The target is a bacterial YbhB/YbcL family Raf kinase inhibitor-like protein.

Target sequence: MTISSPAFQHNQSIPPKYTCDGANINPPLTISDVPEDGKSLVLIHDDPDAPVGLWIHWLLWNIDPKTTEIPENSIPKGAVEGTTSWKRTGYGGPCPPDGQHRYFFKLYTLDTKLDLPASTEKDELETAMKDSILAKAELIGLYKRR

Starting antibody Fv, with heavy chain (HC) and light chain (LC) each numbered sequentially: VH: QVQLQESGPGLVKPSETLSLTCTVSGFSVSKDYWHWVRQAPGKGLEWLGVILSDGRTFYNTPFTSRLTISVDTSKNQFSLKLSSVTAADTAVYYCARVDDDIQYHWGQGTLVTVSS VL: EIVLTQSPDFQSVTPKEKVTITCRASQSVEFILHWYQQKPDQSPKLLIKHANELQSGIPSRFSGSGSGTDFTLTINSLEAEDAATYYCQQGYHRPLTFGQGTKLEIK

Every verdict on binding comes from a predicted interface, so structures and outcomes alike are computed, not measured.

## Mutant 1: HC D100R

HC D100R, in CDR-H3, is predicted to destabilize the complex relative to the starting design, which is the incumbent (the best design so far). A short, negative side chain becomes a long, positive one. Neither antibody can be placed reliably on the target, so no contacts are available to explain the result.

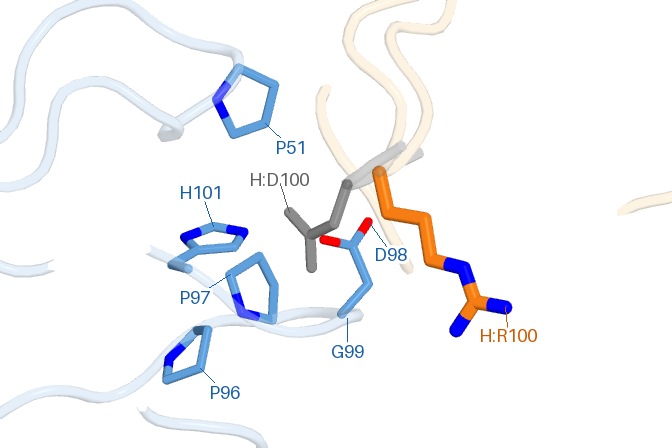
HC D100R near target Pro97, Asp98 and His101, with the old side chain gray, the new one orange and target residues blue. Only one of the repeated predictions is pictured each time, with dashes for its possible hydrogen bonds; the description keeps to bonds found in a majority of the models.

## Mutant 2: HC D100Y

With HC D100Y, predicted binding is reduced. Tyrosine removes the charge and adds a bulky aromatic ring to CDR-H3. The binding geometry is uncertain before and after, so the effects of size and charge cannot be separated. HC Asp100 stays.

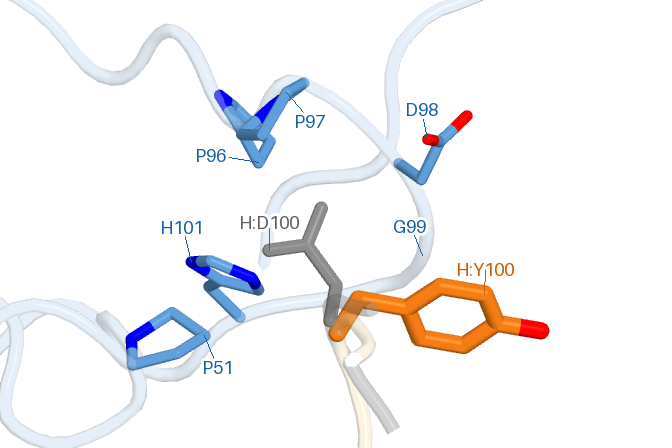
HC D100Y, shown with target Pro51, Asp98 and His101.

## Mutant 3: LC Y92I

In CDR-L3, LC Y92I reduces predicted binding and is set aside. Isoleucine is hydrophobic but has neither tyrosine's flat ring nor its hydrogen-bonding hydroxyl. Either feature might matter, though there is no trustworthy model of the complex to check against.

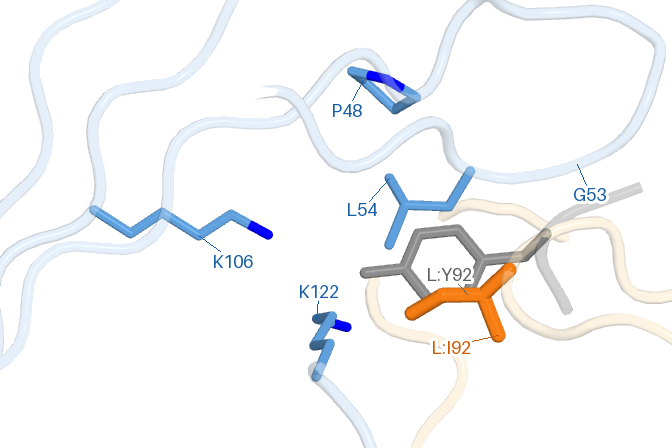
LC Y92I beside target Leu54, Lys106 and Lys122.

## Mutant 4: HC D100M

HC D100M is predicted to destabilize the complex, whose arrangement remains unresolved. Flexible, nonpolar methionine joins arginine and tyrosine in ranking below aspartate. This CDR-H3 position may prefer a short or acidic side chain, and the incumbent keeps one.

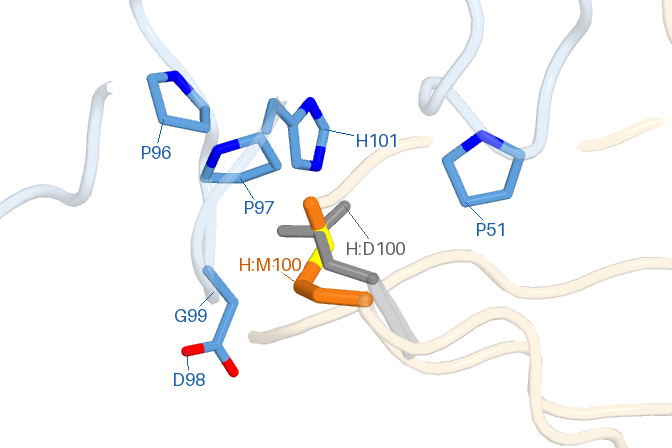
HC D100M with target Pro51 and the stretch from Pro96 to Gly99.

## Mutant 5: HC D32K

Predicted binding is reduced by HC D32K, a charge reversal in CDR-H1. Neither version settles into a dependable position on the target, which leaves the cause unknown. HC Asp32 is retained.

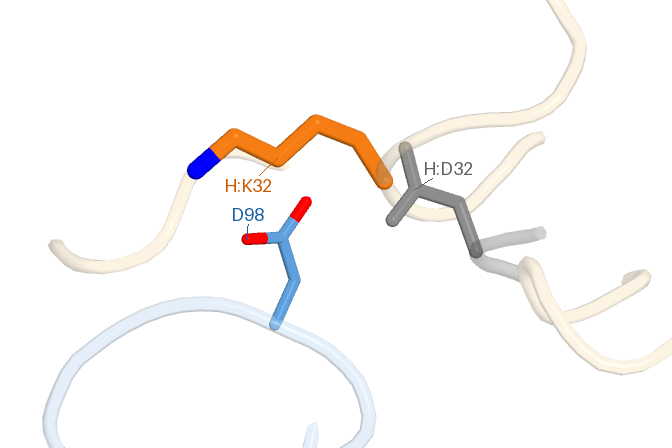
HC D32K and target Asp98.

## Mutant 6: LC R94G

The CDR-L3 change LC R94G is predicted to destabilize the complex and is dropped. Glycine removes the positive side chain altogether and gives the backbone more freedom. Either could be costly, but the models are too uncertain to say.

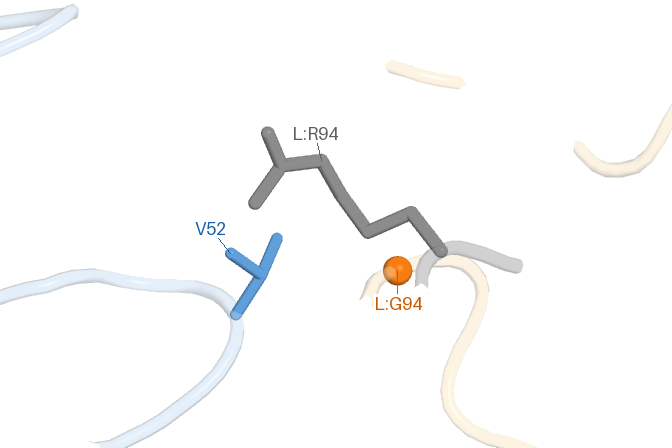
LC R94G near target Val52, with the old binder laid onto the new pose.

## Mutant 7: LC G91E

LC G91E, also in CDR-L3, leaves predicted binding reduced. Glutamate adds bulk and charge where there was no side chain, which could crowd the loop or alter its shape. No reliable contacts test that idea, and the starting design remains the incumbent.

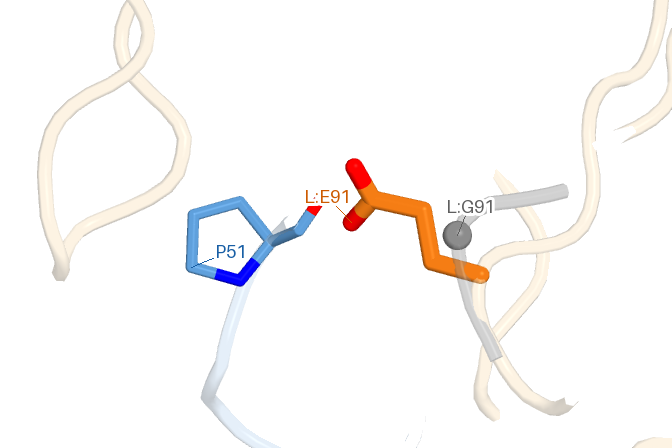
LC G91E next to target Pro51.

## Mutant 8: LC R94K

LC R94K is predicted to stabilize the complex greatly, and this mutant becomes the incumbent. With arginine the antibody has no well-defined placement. With lysine it has one, and LC Lys94 forms a hydrogen bond to the backbone of target Leu54.

Both residues are positive, so net charge is not the difference. Lysine's compact tip may be easier to accommodate against this target loop in the present antibody, but that is a tentative inference without arginine contacts to compare.

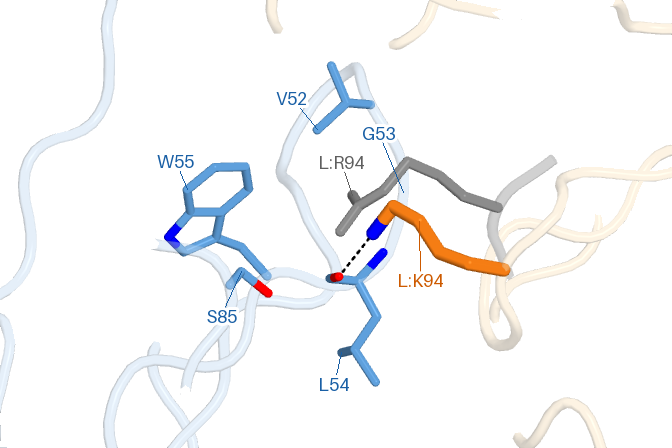
LC R94K with target Val52, Gly53, Leu54, Trp55 and Ser85.

## Mutant 9: HC R56M

Adding HC R56M, in CDR-H2, improves predicted binding. Old and new side chains both rest against target Trp55 and Trp86. Methionine plausibly suits this aromatic patch because it covers the rings without bringing a charge that needs solvation.

Elsewhere, HC Asp100 gains contact with target His101 and loses a like-charge encounter with target Asp98, which may also help. The new incumbent carries HC R56M and LC R94K.

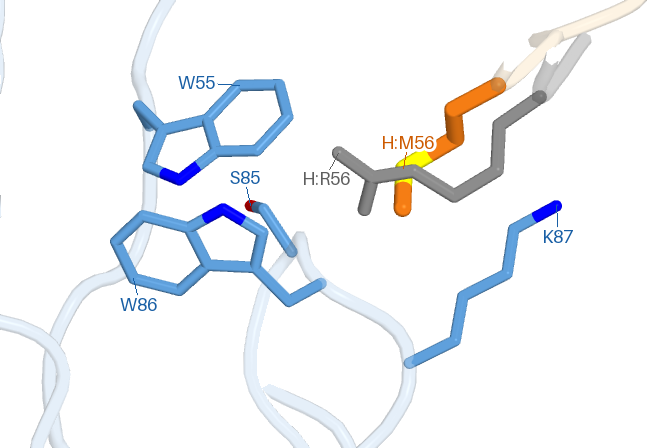
HC R56M among target Trp55, Ser85, Trp86 and Lys87.

## Mutant 10: LC H93K

LC H93K, in CDR-L3, is predicted to destabilize the complex. LC His93 touches Asp123, on a target helix, and hydrogen-bonds to it. Lysine keeps the contact but trades the hydrogen bond for a salt bridge.

That pairing looks attractive, yet the surroundings shift. LC Tyr92 loses its backbone hydrogen bond to target Lys122 and its contact with target Glu126. LC Glu30 gains a salt bridge to target Lys122 but approaches target Asp46, while HC Asp100 again nears the charge of target Asp98. The losses and repulsions probably outweigh the new salt bridges. The incumbent stands.

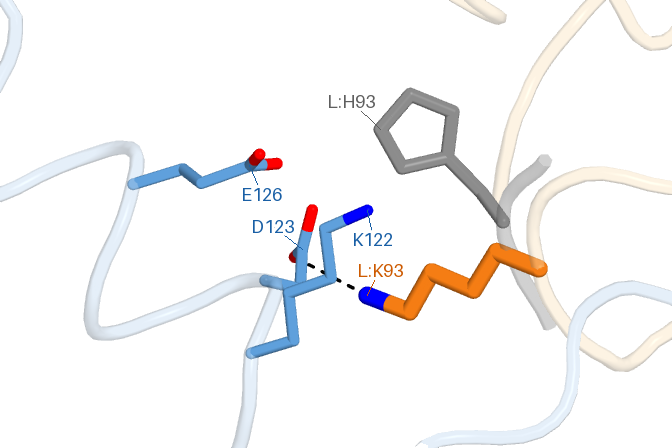
LC H93K alongside target Lys122, Asp123 and Glu126.

## Mutant 11: LC L96F

With LC L96F in CDR-L3, predicted binding is reduced. Leucine only grazes target Val52 and Gly53, whereas phenylalanine presses against both. However, HC Val50 loses its own contact with target Val52. The larger ring may disturb how the two antibody chains fit around this loop, so LC Leu96 is kept.

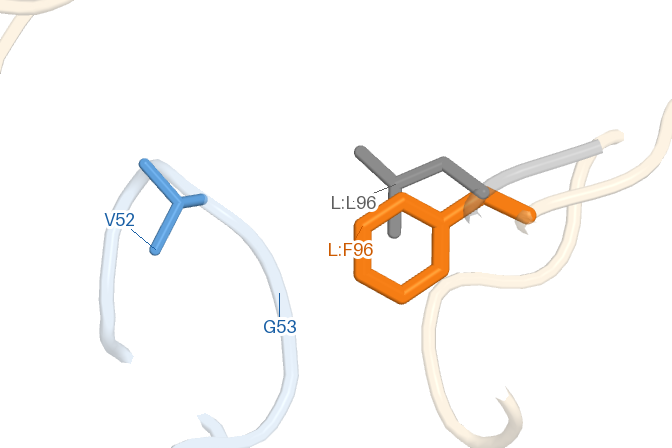
LC L96F with target Val52 and Gly53.

## Mutant 12: LC H50Y

The CDR-L2 change LC H50Y is predicted to destabilize the complex. Tyrosine preserves histidine's hydrogen bond to the backbone of target Pro48 and adds one to target Asp49. HC Asp100 also gains a hydrogen bond to the backbone of target Asp98, but their negative charges draw close, and LC Tyr92 stops leaning on target Lys122.

Repulsion may offset the added bonds, although these mixed contacts do not settle the cause. LC His50 stays.

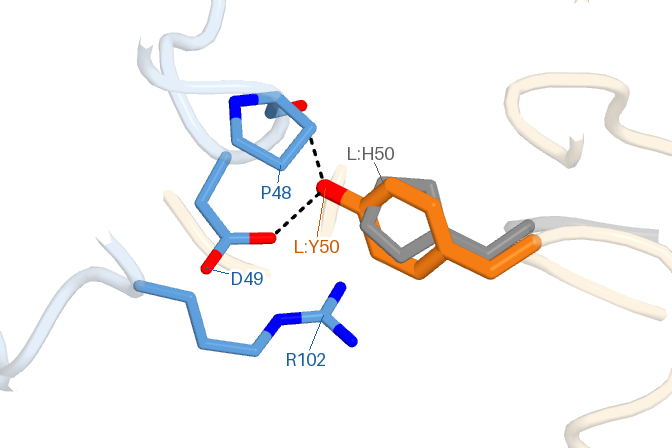
LC H50Y near target Pro48, Asp49 and Arg102.

## Mutant 13: LC H93S

Predicted binding is improved by LC H93S, which joins the incumbent. Serine keeps the hydrogen bond to target Asp123 while giving up histidine's broader contact with it. LC Tyr92 loses its packing against target Lys122, so that contact appears dispensable.

Taken with the lysine result, this suggests that the position suits a small hydrogen-bonding group better than a bulky or charged one.

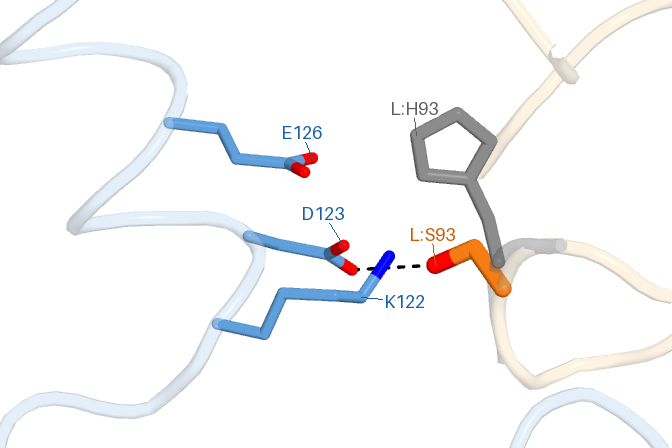
LC H93S beside target Lys122, Asp123 and Glu126.

## Mutant 14: LC K94R

LC K94R restores the starting residue and leaves predicted binding essentially unchanged. In the incumbent, LC Lys94 now simply lies against target Val52, without its earlier hydrogen bond. Arginine bonds to the backbones of target Val52, Gly53 and Leu54, and also to target Ser85. These bonds may only repay the cost of stripping water from its charged tip.

Lysine's large advantage in mutant 8 therefore seems to depend on the rest of the antibody, in a way the contacts do not explain. The incumbent keeps lysine.

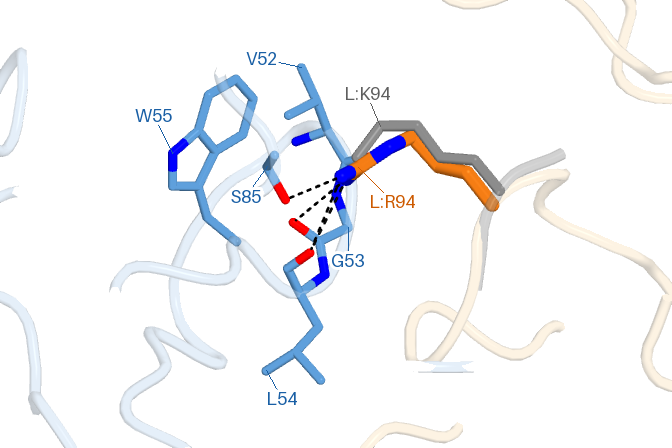
LC K94R with target Val52, Gly53, Leu54 and Ser85.

## The resulting design

Mutant 13 is the best overall. It combines HC R56M, LC H93S and LC R94K, and its predicted binding is greatly improved over the start, with a well-defined modelled interface.

Final sequence: VH: QVQLQESGPGLVKPSETLSLTCTVSGFSVSKDYWHWVRQAPGKGLEWLGVILSDGMTFYNTPFTSRLTISVDTSKNQFSLKLSSVTAADTAVYYCARVDDDIQYHWGQGTLVTVSS VL: EIVLTQSPDFQSVTPKEKVTITCRASQSVEFILHWYQQKPDQSPKLLIKHANELQSGIPSRFSGSGSGTDFTLTINSLEAEDAATYYCQQGYSKPLTFGQGTKLEIK

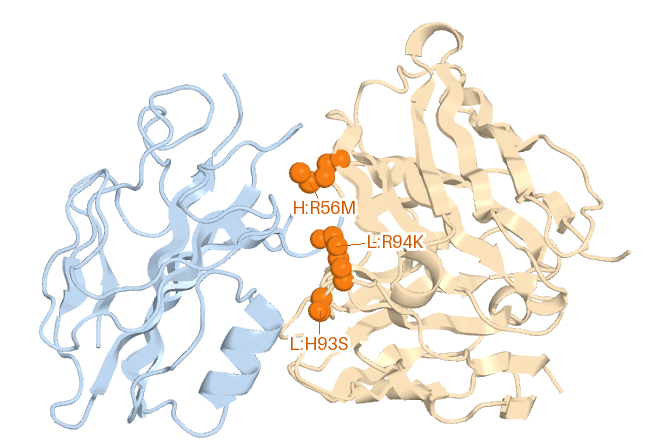
The whole final complex, with the target pale blue, the binder pale orange and the side chains changed by HC R56M, LC H93S and LC R94K as orange spheres.

## What this target wants

The predictions favor nonpolar and aromatic side chains around the target loop from Pro48 to Leu54. HC Tyr33, Val98 and Ile102 surround target Pro51, while HC Tyr33 and Leu52 meet target Val52. LC Phe31 and Ile32 cover target Pro48, and LC Ile32 and Tyr92 contact target Leu54. LC His50 and the backbone of LC Gly91 add hydrogen bonds to this loop's backbone. Nearby, target Trp55 and Trp86 favor methionine over arginine at HC 56, with HC Phe58 also resting on target Trp55.

The polar contacts favor a small hydrogen-bonding residue at LC 93 for target Asp123, tyrosine at LC 92 for target Lys122 and Glu126, and aspartate at HC 100 for target His101. LC Glu30 pairs with target Lys106. At LC 94, lysine is the safer choice, although arginine does about as well in the final background.

The predictions argue against larger residues at HC 100 and LC 96, tyrosine at LC 50, glutamate at LC 91, glycine at LC 94, and lysine at HC 32 or LC 93. Some of these warnings rest on uncertain early models. Where the interface is well defined, the pattern to avoid is an added contact that comes with lost contacts elsewhere or with acidic groups pushed together.